A tryptophan sits out on a loop of our target, next to a proline and a tyrosine, offering a broad aromatic surface. The protein is a Kribbella member of peptidase inhibitor family I36, and we approach it with a 70-residue minibinder.

The target: MRVLTTTIAMTGLLAAATAGTTSAVAGPPPVPAPSERHAAAPDGFVYAWDLPGGRGATCRWSGADRDWGDCTSHGTENSMLNRASDLWNNGVHAEYENVDFHWGKDQGGAWACLSRGDSWPNLTTGGQTFSHYYPWSAGKNERIDNNIASHRWSNDAC

The starting binder: MKLKITIKMDDQFIQLAIEYPEGKIEEAKKVVKEFTKIFEKLGFKQTQPPRLLQTDDDEYEMIANYEKVN

Predicted structure:
């Protein structure tokens, strides 16, 4: 079962529009520039962009996603599978607050861990790899740039 | 919802993975405890506390790893 774990979850439904047709529903605020991410209030999402520096197609998740090819924040295309070059964990402080980015779908294969509040704004130059793995994991020590297929939240420290 | 238990093993390593729904972590812990007894009798030792992961909104995984004691 493919789960709709994307950005539209429960809190995206502000009821302001039900009271009258003139009320605007505020869209999500603009995301901060990479240099300002450290000062941003946690919003509970992990973000991915297909270009460095917060540019290009954007996906964000409050939960896990077993298949980045179904990035619903785009509405029409499976474009984040193996295409992310910028990552930001803007999760809230919580028991499962760190993110494992996996080489394979279904949280399979090797992974890279990004702590809450941290960011890798340019994977094309940053040198990040799938450095966490078991002996049988596919994708061990490959660079993660343009190579991420799924993620989940973790209780482990990175 | 039920626990899904997966075991991967060879002569040097065992991984026990338990998928469980929201609210069932204590059941998963019991399963880890019972399998740990079995694996210790087979000469394996748990190498660290189990990993705890949230794989979906209401879905979790507990992963315990064991290595052969030599």
């Amino acid at each position: 079962m493919r789960v709709l774990t994307t950005t539209i979850a429960m809190t995206g439904l502000l009821a302001a529009a039900t009271a009258g047709t003139t009320s605007a529903v505020a869209g999500p605020p603009p995301v901060p520039a990479p240099s300002e991410r450290h000062a941003a209030a946690p919003d509970g999402f992990v973000y991915a962009w297909d270009l460095p520096g917060g540019r290009g197609a954007t996906c964000r998740w409050s939960g896990a996603d077993r298949d980045w090819g179904d990035c619903t924040s785009h509405g029409t295309e499976n474009s984040m599978l193996n295409r992310a070059s910028d990552l930001w964990n803007n999760g809230v402080h919580a028991e499962y607050e760190n993110v494992d980015f996996h080489w394979g779908k279904d949280q399979g294969g090797a992974w890279a861990c990004l702590s809450r509040g941290d960011s890798w704004p340019n994977l094309t130059t940053g040198g990040q790899t799938f450095s966490h793995y078991y002996p049988w994991s596919a994708g061990k020590n490959e660079r993660i740039d343009n190579n991420i297929a799924s993620h989940r939240w973790s209780n482990d420290a990175c | 919802m039920k626990l899904k238990i997966t075991i991967k093993m060879d002569d040097q390593f065992i991984q026990l993975a338990i998928e469980y729904p929201e609210g069932k972590i204590e059941e998963a812990k019991k399963v880890v405890k019972e399998f740990t007894k079995i694996f210790e009798k087979l000469g394996f030792k748990q190498t660290q506390p189990p990993r705890l992961l949230q794989t979906d909104d209401d879905e979790y995984e507990m992963i315990a790893n064991y290595e052969k004691v030599n």

Every structure and binding outcome here is a computer prediction, not a measurement. At the start, the binder's fourth strand pairs with the backbone of target W153 and N155. Each variant replaces binder residues in the current lead, the best design so far.

## Variant 1

Predicted affinity following K2→T and L53→W turns out far lower. Loop residue K2 has no steady contact, while L53, on strand four, rests against target R152 and S154. The variant cannot be placed reliably, so we cannot blame either replacement alone.

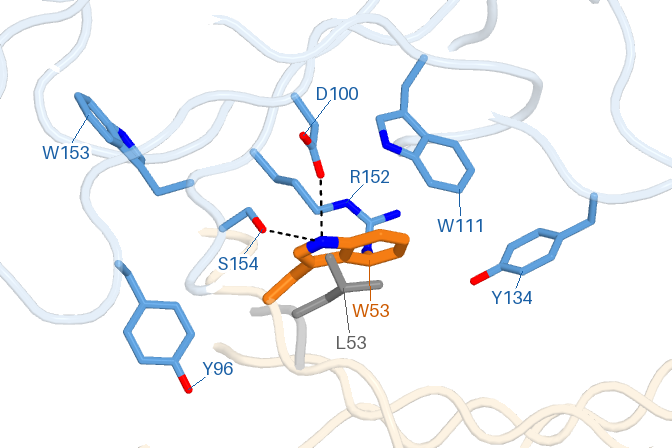
L53→W, old side chain gray and new orange, with target D100, W111 and R152 in blue. Dashes in these pictures mark polar contacts in a single prediction; only those that persist from model to model count as bonds in the text.

## Variant 2

Modeling suggests that R51→Y, Y60→F and N65→P greatly loosen binding. No dependable pose emerges. On strand five, Y60 had met target Y96, and N65 had grazed target Y134. On strand four, R51 had formed salt bridges with target D100 and D156, which neutral tyrosine cannot do.

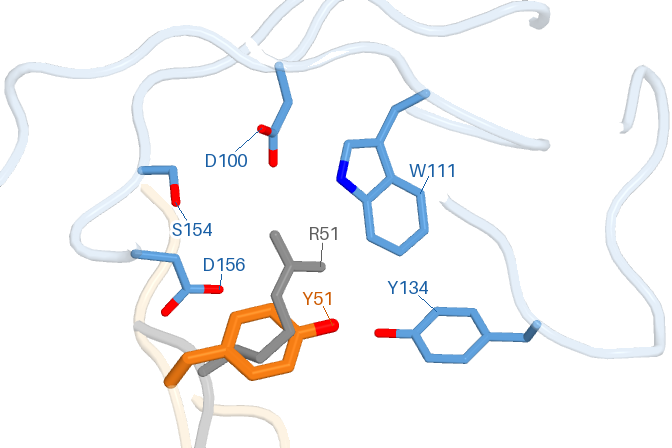
R51→Y laid onto the earlier pose, near target D100 and D156.

## Variant 3

Computed for K8→W, F13→H and I63→Y: much weaker binding. K8 and F13, on the first two strands, had leaned on target W136, while I63 had brushed target Y134 and R152. Added bulk may crowd this patch, but the new arrangement is uncertain.

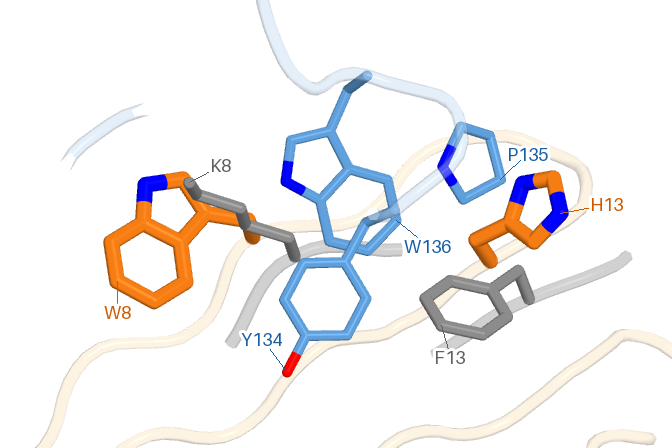
F13→H and K8→W beside target Y134, P135 and W136.

## Variant 4

Predicted affinity following K24→F and T55→N turns out higher, and both carry forward. Position 55, on strand four, keeps its backbone hydrogen bond to target Q107 and switches its other from target R66 to R152, whose guanidinium suits an amide oxygen. Binder D56 gains a salt bridge with R66. Loop position 24 makes no steady contact, so asparagine is the likelier contributor.

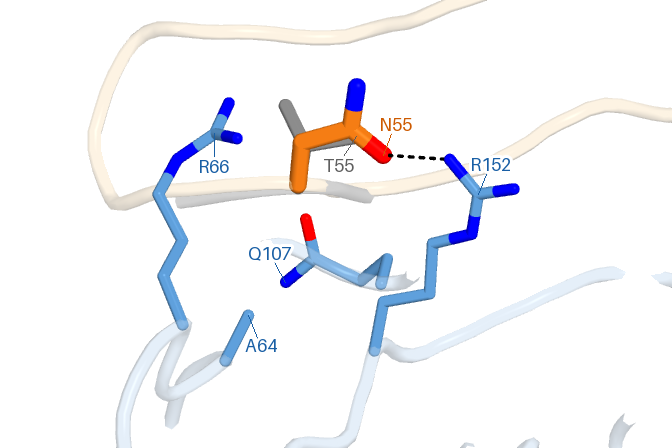
T55→N near target R66, Q107 and R152, with the old binder laid onto the new pose.

## Variant 5

Modeling suggests that M1→Q, I5→V and N55→A sharply loosen binding, leaving no convincing pose. Of the three, only N55 had steadily engaged the target, and alanine cannot supply its hydrogen bond to target R152.

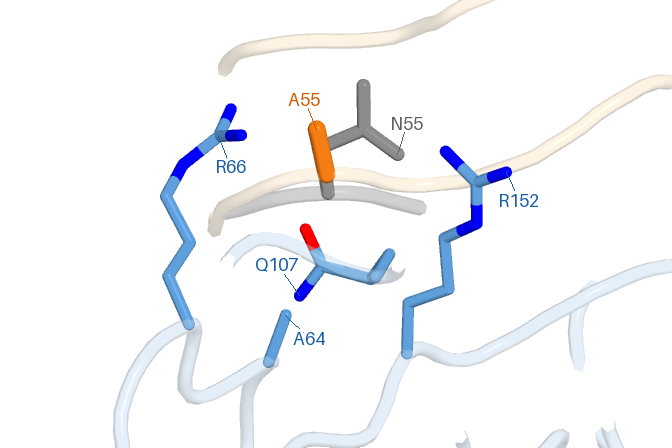
N55→A near target Q107 and R152.

## Variant 6

Computed for K2→L, L3→F, K4→L and Q54→M: much weaker binding. Methionine preserves strand four's backbone pairing with target W153 and adds packing against target Y96 and W153. The other three stay off the interface, so the contacts leave this loss unexplained.

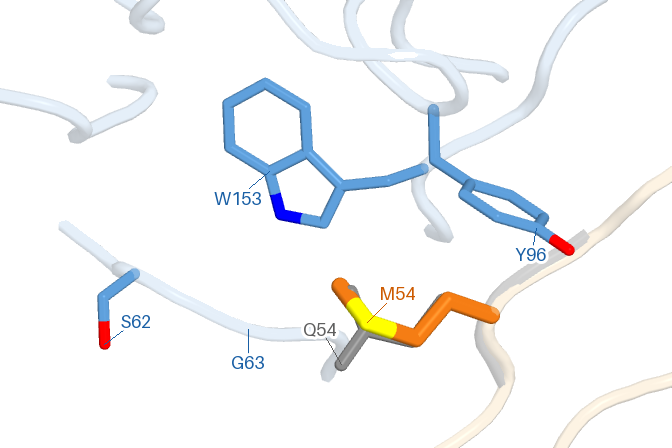
Q54→M beside target Y96 and W153.

## Variant 7

Predicted affinity following L3→Q, D10→S, L53→A and D57→N turns out far lower. Alanine still meets target R152 and S154, but offers less surface, and binder D56 loses its bridge to target R66. Either may matter, as may the three loop replacements.

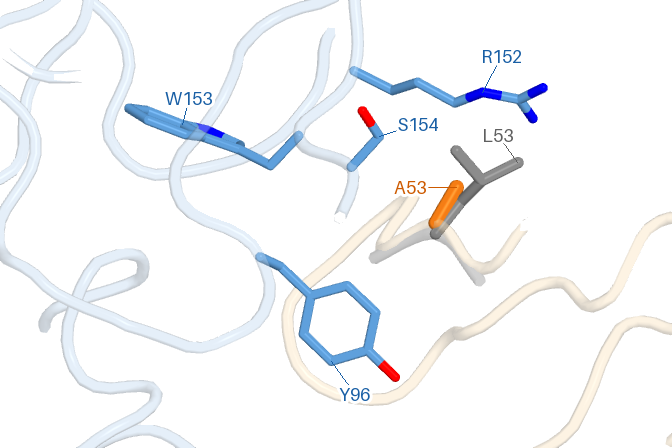
L53→A near target R152 and S154, with the old binder laid onto the new pose.

## Variant 8

Modeling suggests that I5→K, R51→Q and L52→F greatly loosen binding, with no reliable placement. I5 had no steady contact, and L52 had paired with the backbone of target N155. Glutamine removes the charge facing target D100 and D156, a plausible cause.

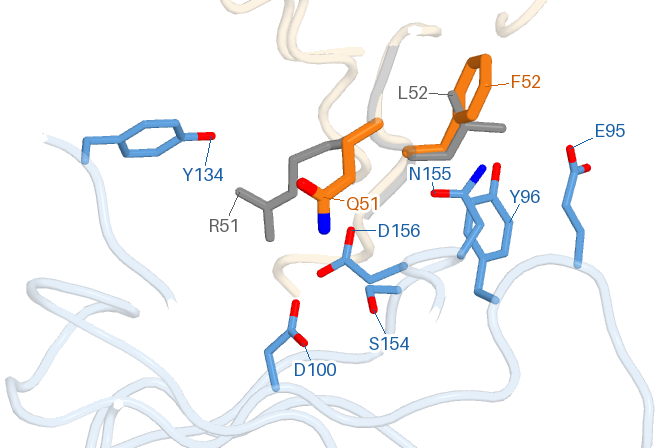
R51→Q and L52→F laid onto the earlier pose, near target D100, N155 and D156.

## Variant 9

Computed for M9→G and Y20→M: much weaker binding. M9 had no steady contact and Y20 only grazed target Y96, yet binder Q15 loses its hydrogen bond to target Y134 and its packing against W136. Flexible glycine in strand one may unsettle the sheet.

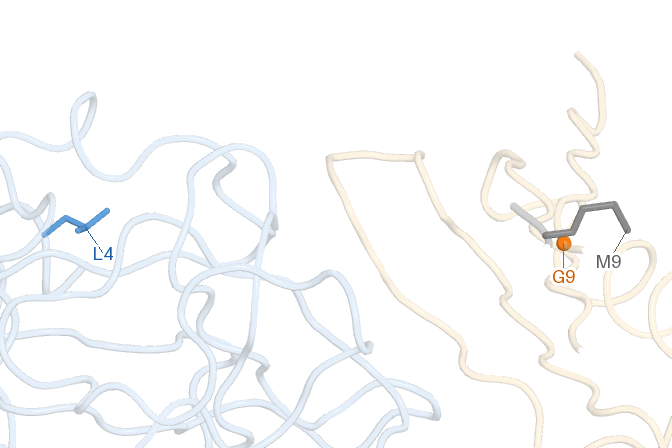
M9→G with target L4.

## Variant 10

Predicted affinity following L53→W, Y60→F and N65→P turns out higher, and all three join the current lead. The pose shifts. Tryptophan keeps leucine's partners, reaches target W111 and hydrogen-bonds to target D100, as its large ring and NH allow. F60 stays against target Y96, and P65 settles onto target Y134.

Notice that each replacement has already appeared in a losing variant. Their value seems to depend on their company.

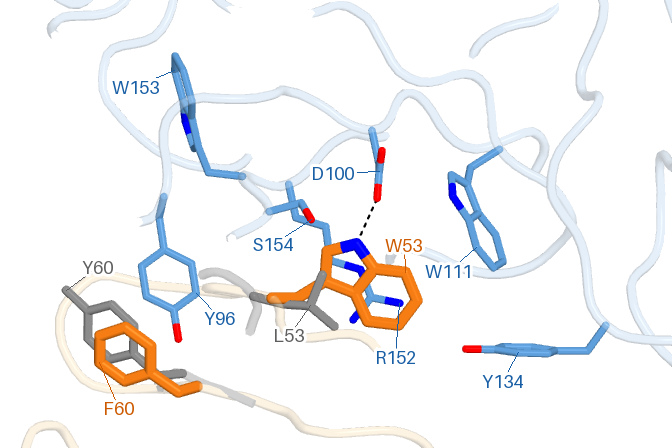
L53→W and Y60→F with target Y96, D100, W111 and R152.

## Variant 11

Modeling suggests that I14→L, R51→Q and L52→F severely loosen binding, leaving the pose uncertain. I14 had only brushed target W136. Again we remove the charge facing target D100, though the bulkier residue at 52 could also disturb strand pairing.

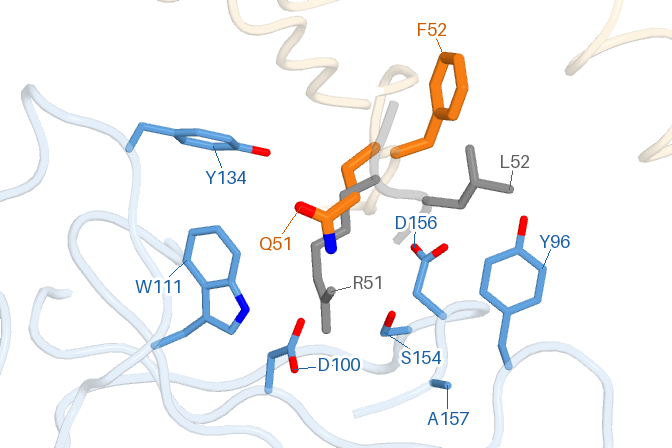
R51→Q and L52→F laid onto the earlier pose, near target D100, W111 and D156.

## Variant 12

Computed for R51→M and P65→V: much weaker binding, without a trustworthy pose. Methionine is long but cannot form a salt bridge with target D100. That points toward charge, although proline's contact with target Y134 may also count.

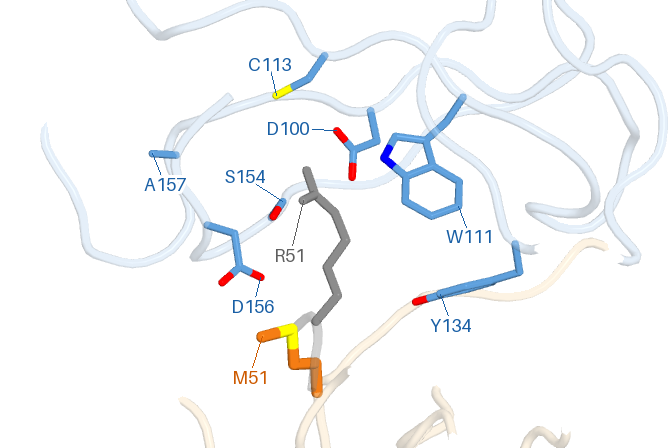
R51→M laid onto the earlier pose, near target D100 and W111.

## Variant 13

Predicted affinity following M1→G, F13→H, E27→P and D58→N turns out higher, and all four carry forward. Histidine, a more polar ring, lies against target P135 and W136 as phenylalanine did. Binder K8 and D10 now meet W136 too, and binder Q15 meets target Y134. The other three replacements make no steady contact, but we cannot assign individual credit.

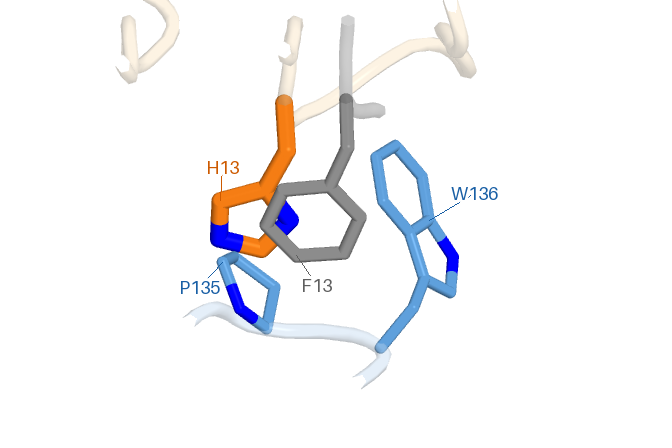
F13→H beside target P135 and W136.

## Variant 14

The modeled complex suggests that I25→V, N55→H and E61→A loosen binding. Histidine still hydrogen-bonds to target R152, and helix position 25 loses only a glancing contact. On strand five, however, alanine gives up the salt bridge to R152, plausibly the main cost.

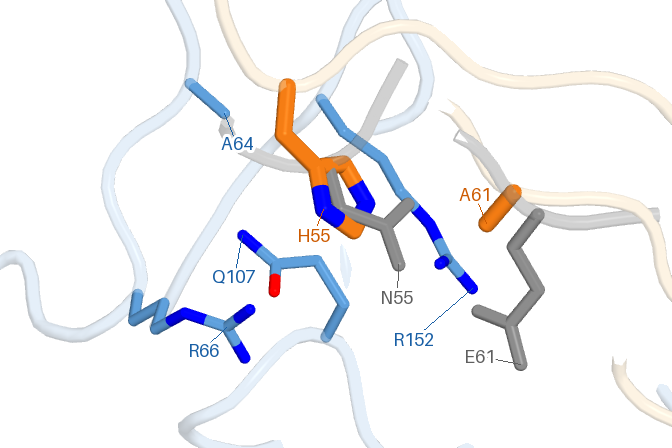
N55→H and E61→A near target A64 and R152.

## Variant 15

Computed for R51→K, D57→E and E59→Q: essentially unaltered binding, so the current lead stays. Lysine bridges to target D100 and D156 and still lies against W111, supporting the idea that positive charge matters here. Position 59 trades its salt bridge with target R66 for a hydrogen bond, while loop position 57 remains unengaged.

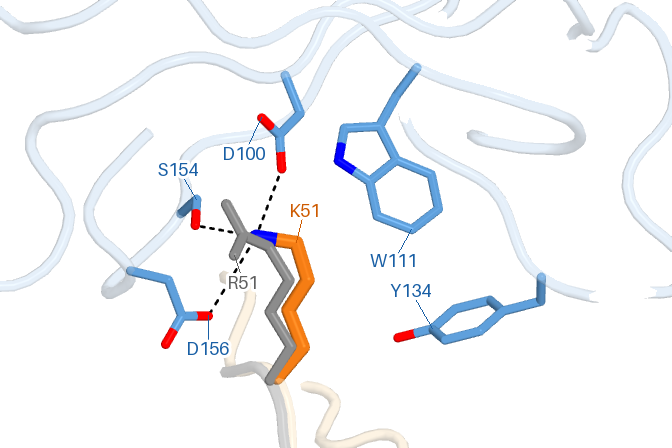
R51→K near target D100 and D156, with the old binder laid onto the new pose.

## Variant 16

Predicted affinity following M9→D and N55→E turns out lower. Glutamate gains a salt bridge with target R152 but loses the backbone hydrogen bond to target Q107. The pose shifts, and binder D9 pairs with target R2. These new contacts apparently fail to compensate.

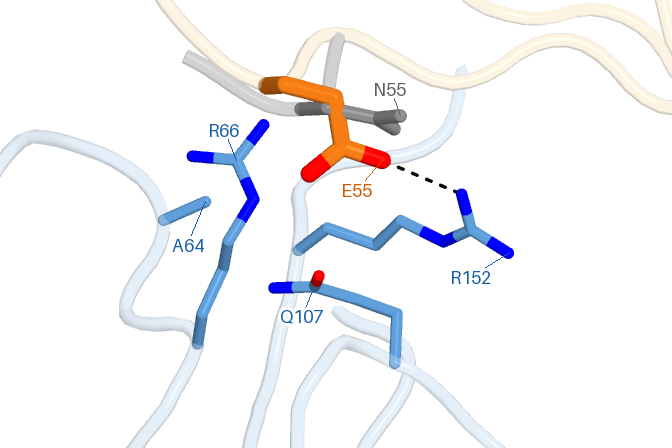
N55→E near target Q107 and R152, with the old binder laid onto the new pose.

## Variant 17

The modeled complex suggests that Q15→V, W53→L, N55→P and D56→G loosen binding. Valine keeps glutamine's partners, and position 56 remains marginal. In a shifted pose, leucine no longer reaches target D100, W111 or Y134, and proline loses the hydrogen bond to target R152. Both losses may contribute.

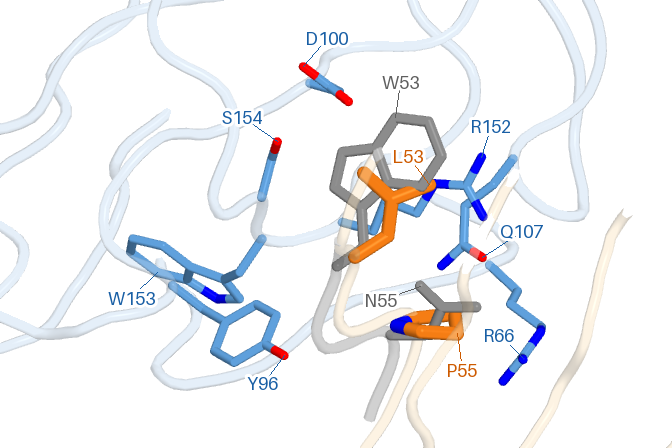
W53→L and N55→P near target D100, Q107 and R152, with the old binder laid onto the new pose.

## Variant 18

Computed for N55→S, F60→Y and I63→V: about the same binding, so the current lead stays. Serine preserves hydrogen bonds to target Q107 and R152, tyrosine covers target Y96, and valine still meets target Y134. Similar chemistry seems to do similar work.

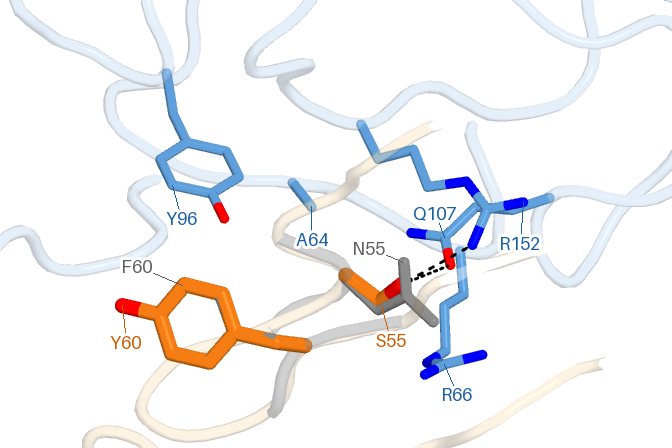
N55→S and F60→Y near target Y96, Q107 and R152.

## What this target wants

Our best design is variant 13, predicted to bind far better than the start. It carries M1→G, F13→H, K24→F, E27→P, L53→W, T55→N, D58→N, Y60→F and N65→P.

The final binder: GKLKITIKMDDQHIQLAIEYPEGFIEPAKKVVKEFTKIFEKLGFKQTQPPRLWQNDDNEFEMIAPYEKVN

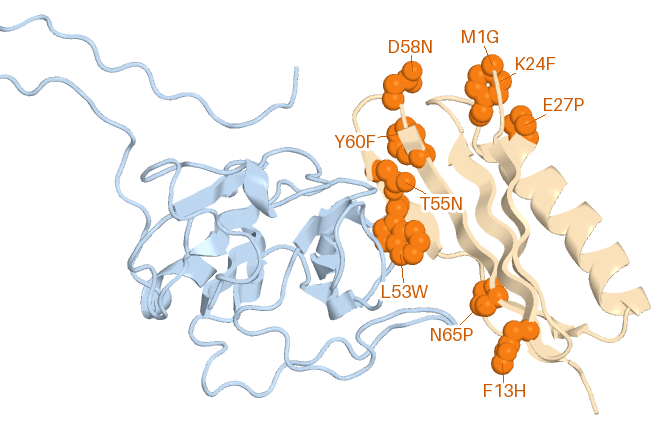
The final complex, target pale blue and binder pale orange, with side chains that differ from the start as orange spheres.

The predictions favor a strand whose positions 52 and 54 pair with the backbone of target N155 and W153. Along it, they favor arginine or lysine at 51, facing target D100, and a small polar residue at 55, asparagine or serine, for target Q107 and R152. Tryptophan at 53 reaches target D100 and W111, though its gain appears only alongside binder F60 and P65.

Around that strand, the favored designs place a ring at 13 against target W136, an aromatic at 60 against target Y96, glutamate at 61 opposite target R152, and nonpolar residues at 63 and 65 against target Y134.

Because the replacements come in groups, these preferences remain inferences. With that caution, the predictions argue against neutralizing 51, shrinking 53, removing the acid at 61, or putting glycine into the first strand.